# An antibody at the arginine-bearing face of a zinc finger

An arginine reaches out from a strand of the target, a treble clef zinc finger domain-containing protein from Streptomyces nodosus, to meet both chains of an antibody Fv. Every structure and outcome here is a computed prediction, untested by experiment.

Target sequence: MCGRTRSGNSRATPKPGRSLADLFPHVAAIWHPTLNGEVTPADVNPGSNKDRWWLCPRCRRAFLSTPHNRKRAALLCRSCSLS

Starting design: VH: QVQLPESGPRLVKPSETLSLTCSVSGESINTPGHFWTWIRQHPGKGLEWIGNILSFIIADYSPSLKTRLTISIDTSKNQFYLRLNSATAADTAVYYCARDVMILVSSRSNGFAIDVWGQGTTVTVSS VL: DIVMTQSPLSLPVTPGEPASISCRSSQSLLDSDGITNLDWYLQKPGQSPQLLIYLVSNRASGVPDRFSGSGSGTYFTLKISRVEAEDVGVYYCMQFLKGPYTFGQGTKVEIK

The predicted pose of the binder on its target:
């Protein structure tokens, strides 16, 4: 595959060893266990800008963010990050 | 069926470190949304939540123990640990490891419950 | 810290009769999503605690329907409609709203 996403499905299945789960296991650990349906951290690219559900490890509330933002941010939700 | 046997020394001298291991079997310790938890029960008293850890990310501790307490995880052994420094007689208790799980109530609302408990191990802090 | 207060602390019961245990929190256990974060645990003699009721009123797997939970805000009740000999032990309420998570003192249920 060349240096860009294949046609048809941008943001498609990550290459082996390149998923969120493979490259950012600490981010994958806060993936919401039930609100993302069948989609797991192994099914998404770390650079994805698609909103996914996460579980704040401090307050335990569900929140929306993208894999891209989560790999760059603290692991807490916005509220817990500001306190 | 998830099982959580505790292990470690049953007798600890004052000022020494209380160290316990919880071996998780039946699931990966990295399962998202599963908080690995320590709870203790002093002789003749009730239950006290000590702290928890989610995978290898963030441990939360009871404020009364925070300065002496470390909870950690070894994912390669599927184990999590309790270390309580500077033990005193007040730390004498039965120690339980436990699994704290998310329970989905609605589309983005959830609660938590402790659904699996270890058998407990008695630790005595005495000279 | 959220203080959980149980009443009574000792509850002698006659088999076949109903029993009721109350639990009061020092602040509301209702979260901003409308979930009330109160659980009940039973510790039978010589055993580890086990989950009995979660989120005020939901029975855990395998818990008989003679157990029921109710309440809201700061006041909660566990009821046993007809006590059986196997129901002896110490009952604990627990709040899961805010760390440090805290238990009530326990209510010891025993056959009189």

Numbering is sequential along each chain. Antibody residues are marked heavy or light, and each variant is compared with the parent, the best design so far.

## The heavy chain around target Pro57

Problem: Heavy Phe35, in CDR-H1, rests against target Leu55, Pro57 and Arg60. Is the F35Y variant an improvement over the parent?

Solution: No, it is a predicted step backward. No reliable pose emerges, so contacts cannot explain it, though the added hydroxyl may fit poorly here.

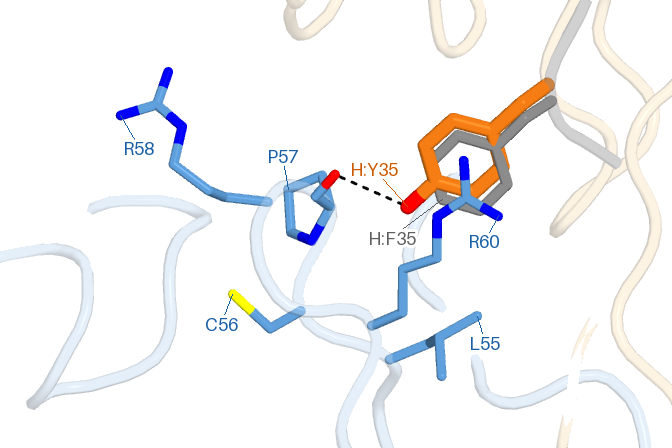
Heavy F35Y beside target Leu55, Pro57 and Arg60, with the old side chain gray, the new one orange and the target blue. Here and below, any dashes link polar atoms that lie close in one sampled model; the description keeps to bonds found in a majority of the models.

Problem: Heavy Asp60, in CDR-H2, forms a salt bridge with target Arg58. Would swapping in D60N be an upgrade?

Solution: Yes, a predicted upgrade, and it is kept. Asn hydrogen-bonds to target Arg58 and the Pro57 backbone, probably because its amide can donate as well as accept. Heavy Asn110 gains a hydrogen bond to target His32, while heavy Asn52 loses its bond to target Arg60.

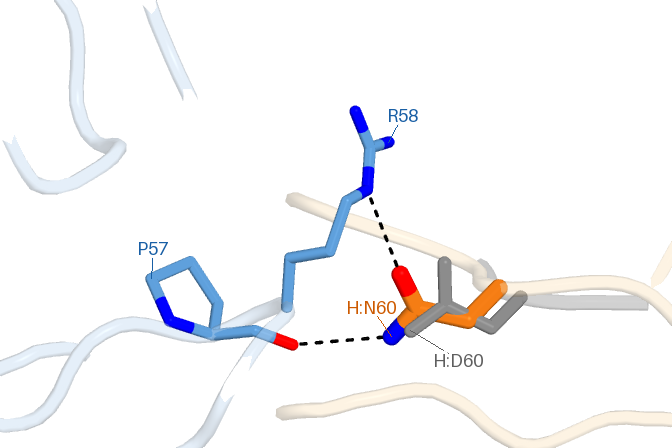
Heavy D60N beside target Pro57 and Arg58.

Problem: Heavy Ile57 now touches target His26 and Leu75. Briefly: I57T and binding?

Solution: Predicted binding improves, and the change stays. Thr meets target Pro57 and Leu75, and heavy Ile58 gains contact with target Arg58. The smaller side chain may let CDR-H2 settle closer.

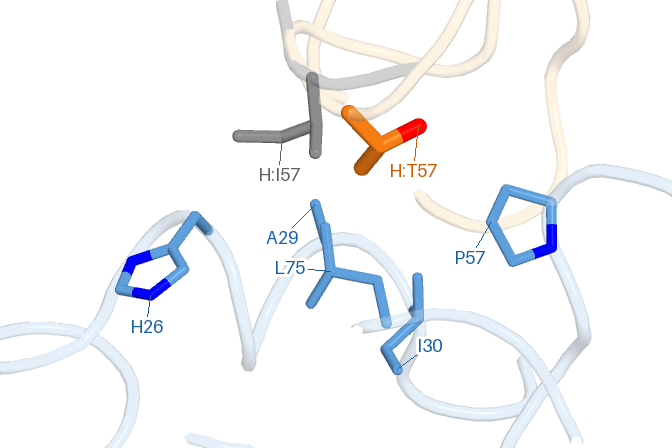
Heavy I57T among target His26, Pro57 and Leu75.

Problem: Heavy Asn60 hydrogen-bonds to target Pro57 and Arg58; light Tyr101 lies along target Arg60 and hydrogen-bonds to it. Is heavy N60D with light Y101L beneficial, detrimental or neutral?

Solution: Detrimental, as modelled. Asp regains the salt bridge but loses the backbone bond, and Leu only grazes target Arg60. The earlier preference for Asn makes the reversal a suspect, but Leu may contribute.

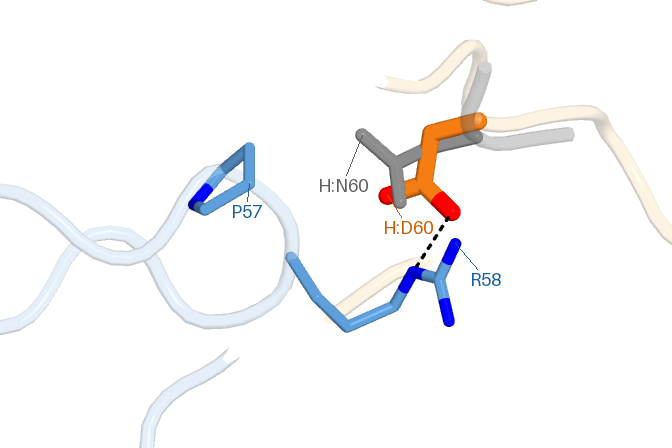
Heavy N60D beside target Pro57 and Arg58.

Problem: Heavy Phe56 covers target Pro25 and His26, and heavy Asp100 forms a salt bridge with target Arg60. Does F56K with D100Y improve on the parent?

Solution: No, the prediction is far worse, with no dependable pose. Removing the arginine's charge partner is a plausible cause, but the two changes cannot be separated.

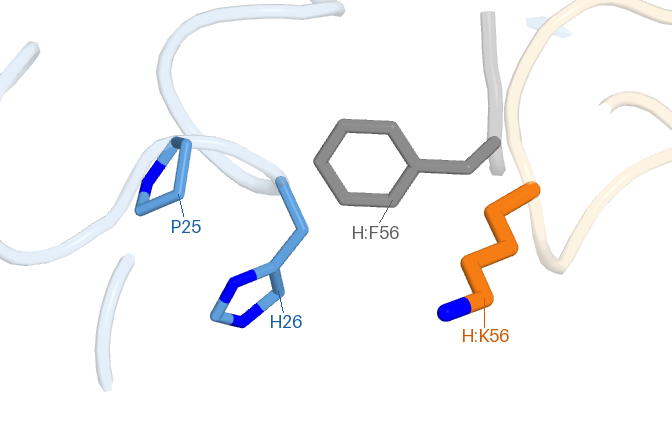
Heavy F56K, laid onto the parent's pose, beside target Pro25 and His26.

Problem: Heavy Asn60 bonds to target Arg58 and the Pro57 backbone. Suppose N60F is swapped in: is that an upgrade?

Solution: No, a predicted downgrade. The ring touches both residues but cannot make those hydrogen bonds. Heavy Ile58 also loses target Pro57, Arg58 and Leu76, suggesting that the bulk displaces it.

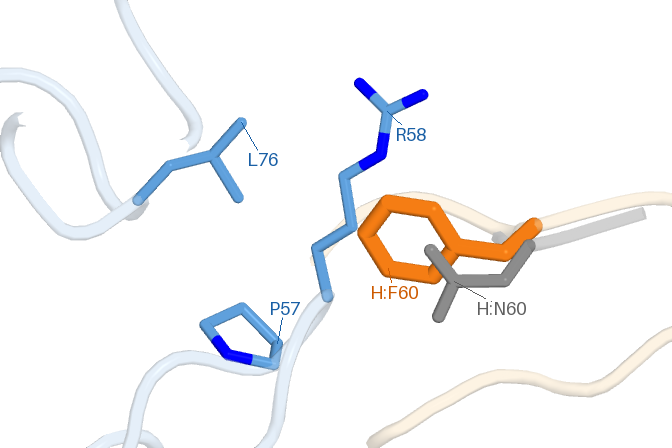
Heavy N60F near target Pro57, Arg58 and Leu76.

## Target Arg60 and the flanking CDR-H2 contacts

Problem: Heavy Met102 contacts target His32, Pro33 and Leu55, while light Phe96 only brushes target Arg60. What do heavy M102L and light F96Q together do for binding?

Solution: They improve it in the prediction, and both carry forward. Leu keeps target Pro33 and Leu55, Gln hydrogen-bonds to target Arg60, and heavy Phe112 gains target Leu55. A new polar partner for the arginine may help, but neither change is tested alone.

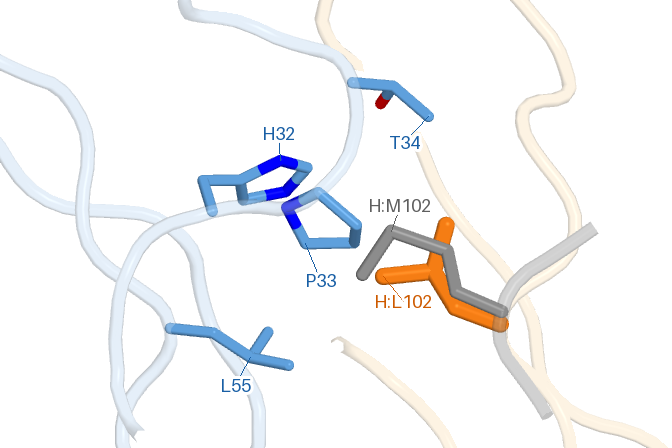
Heavy M102L among target His32, Pro33, Thr34 and Leu55.

Problem: Heavy Phe35 spans target Leu55, Pro57 and Arg60. Choose a label for F35E: beneficial, detrimental or neutral.

Solution: Strongly detrimental, by prediction. Glu forms a salt bridge with target Arg60 but gives up Leu55 and Pro57. The charge pair apparently cannot replace the ring's nonpolar cover.

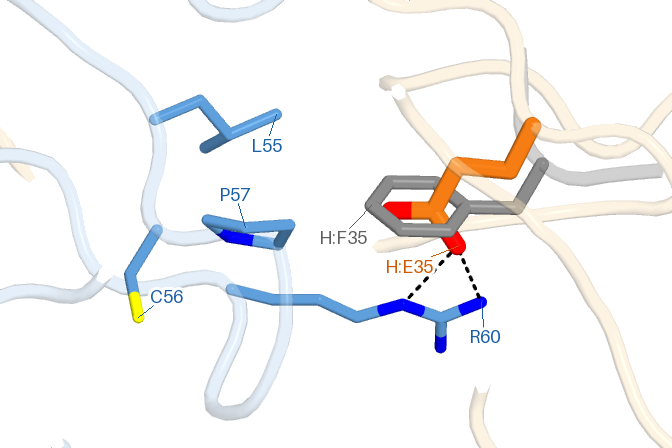
Heavy F35E beside target Leu55, Pro57 and Arg60.

Problem: Heavy Phe56 sits against target Pro25 and His26. Is F56T an improvement?

Solution: No, it is predicted to be on par, so Phe remains. Thr scarcely reaches target His26, which suggests the ring's contacts contribute little.

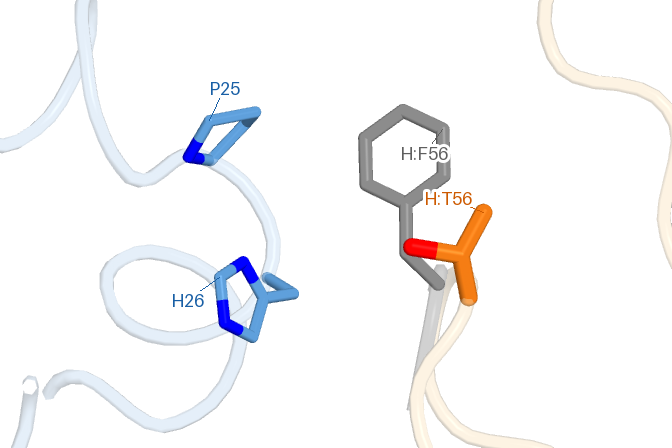
Heavy F56T beside target Pro25 and His26.

Problem: Light Tyr101 flanks target Arg60 and hydrogen-bonds to it. Would Y101Q be an upgrade?

Solution: No, more of a wash in the prediction, and Tyr stays. Gln makes only glancing contact with the arginine, whose other partners, now including light Gln96, may suffice.

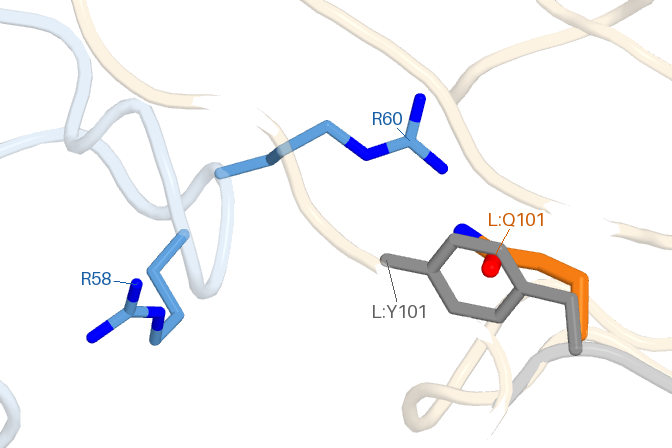
Light Y101Q near target Arg58 and Arg60.

Problem: Heavy Thr57 touches target Pro57 and Leu75. Briefly: T57I and binding?

Solution: It impairs predicted binding. Ile trades target Pro57 for Ala29, and heavy Ile58 loses target Arg58. This mirrors the earlier swap and supports the idea that Thr seats the loop better.

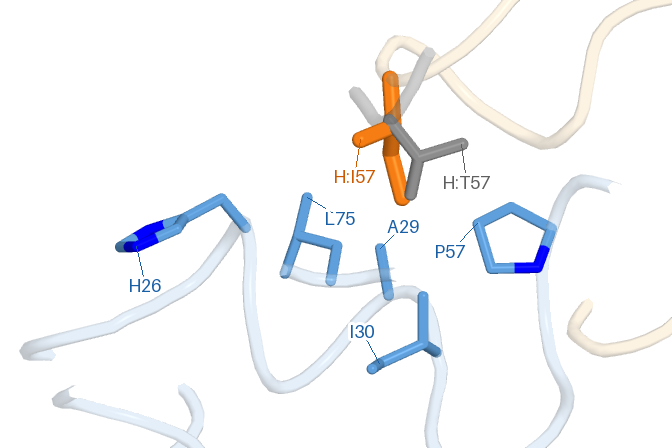
Heavy T57I among target Ala29, Pro57 and Leu75.

## CDR-H1 and the target loop from Trp31 to Leu35

Problem: Heavy Pro32 touches target Pro33, and heavy Asn52 just skims target Arg60. Is P32M with N52Q beneficial, detrimental or neutral?

Solution: Neutral, as computed, and neither is kept. Met reaches target Trp31, Pro33 and Pro41, and Gln hydrogen-bonds to target Arg60. Heavy Ile58 loses target Leu76, so gains and losses may cancel.

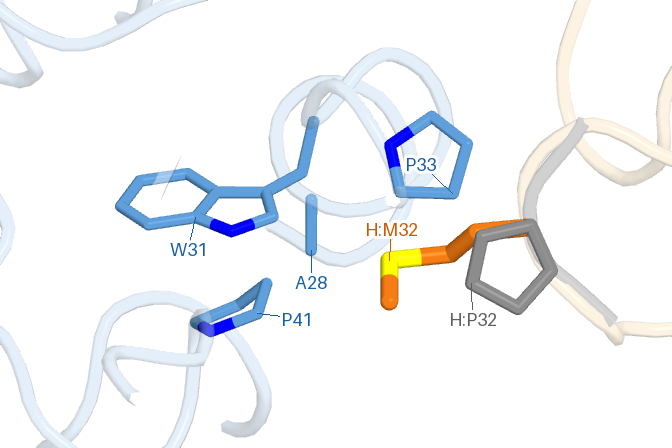
Heavy P32M near target Trp31, Pro33 and Pro41.

Problem: Heavy Phe35 covers target Leu55, Pro57 and Arg60, while heavy Arg108 hardly meets target Leu35. Does F35M with R108Y improve on the parent?

Solution: No, it is a predicted step backward. Tyr lies against target Leu35 and Trp53, but Met retains only target Arg60, and heavy Ile58 loses target Pro57 and Arg58. Losing the Phe ring is the likelier cause, given the other changes there, though it is not isolated.

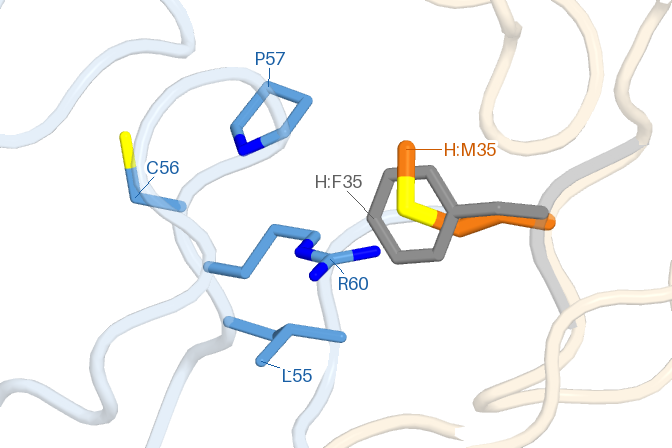
Heavy F35M beside target Leu55, Pro57 and Arg60.

Problem: Heavy Pro32 contacts target Pro33. Suppose P32L is swapped in alone: is that an upgrade?

Solution: Yes, a predicted upgrade, and it joins the parent. Leu nestles against target Ala29, Trp31 and Pro33, and heavy Leu104 gains target Leu35. Its branched shape may suit this nonpolar patch, including the Ala29 that Met misses, although Met is tested only in a pair.

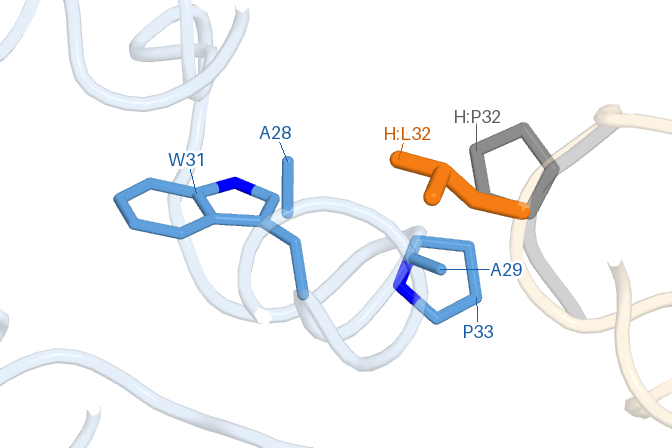
Heavy P32L among target Ala29, Trp31 and Pro33.

## The light chain at target Arg61

Problem: Light Asp31, in CDR-L1, forms a salt bridge with target Arg61. What does D31T do for binding?

Solution: It has no real predicted effect and is not kept. Thr makes no lasting target contact, and light Ser32 loses its hydrogen bond to target Arg61. Light Asp33 may compensate.

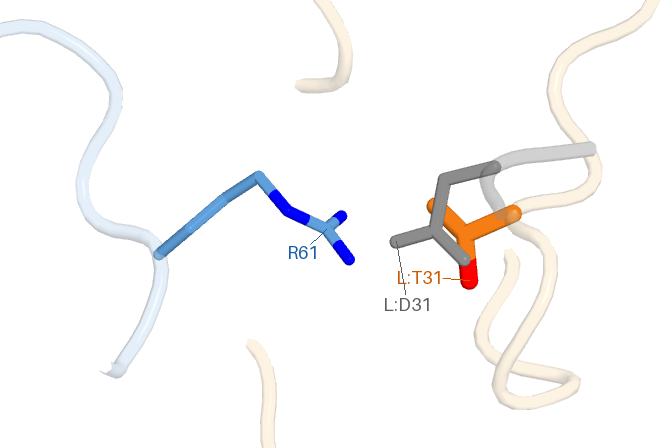
Light D31T near target Arg61.

Problem: Light Asp33 also pairs with target Arg61. Choose a label for D33N: beneficial, detrimental or neutral.

Solution: Neutral by prediction, so Asp remains. Asn has no stable hold on the target. Perhaps either aspartate suffices, or these charge pairs add little.

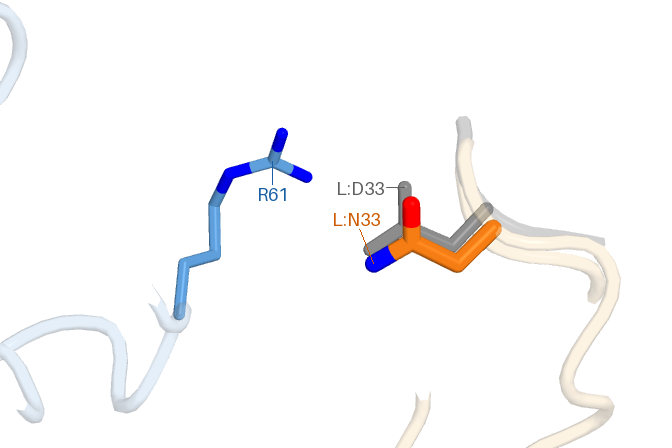
Light D33N near target Arg61.

## The whole interface

The best design carries heavy P32L, I57T, D60N and M102L with light F96Q. Its modelled interface is confident, and it is predicted to bind far better than the start.

Final design: VH: QVQLPESGPRLVKPSETLSLTCSVSGESINTLGHFWTWIRQHPGKGLEWIGNILSFTIANYSPSLKTRLTISIDTSKNQFYLRLNSATAADTAVYYCARDVLILVSSRSNGFAIDVWGQGTTVTVSS VL: DIVMTQSPLSLPVTPGEPASISCRSSQSLLDSDGITNLDWYLQKPGQSPQLLIYLVSNRASGVPDRFSGSGSGTYFTLKISRVEAEDVGVYYCMQQLKGPYTFGQGTKVEIK

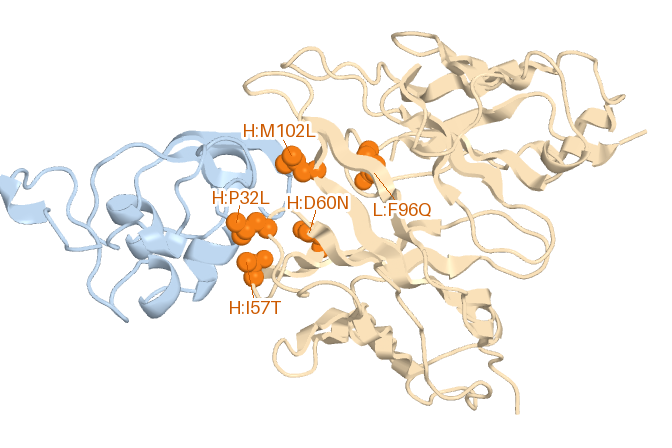
The final complex, with the target pale blue, the antibody pale orange and the side chains that differ from the start as orange spheres.

The predictions favor Phe at heavy 35, over target Leu55, Pro57 and Arg60. In CDR-H2 they favor a small Thr at heavy 57 and an amide at heavy 60 that bonds to the target backbone, with heavy Ile58 left seated between them. Leu at heavy 32 suits the nonpolar patch of target Ala29, Trp31 and Pro33.

Target Arg60 is held by heavy Asp100 and light Gln96, with heavy Leu102 on the neighbouring nonpolar surface, though changes at these positions are tested only in pairs. Heavy 56 and light 31, 33 and 101 each tolerate a neutral polar replacement.

The predictions argue against Tyr or Glu at heavy 35, Ile at heavy 57, Asp or Phe at heavy 60, and heavy F56K combined with D100Y. Here, a salt bridge appears to be a poor trade for a well-fitted ring or a backbone hydrogen bond.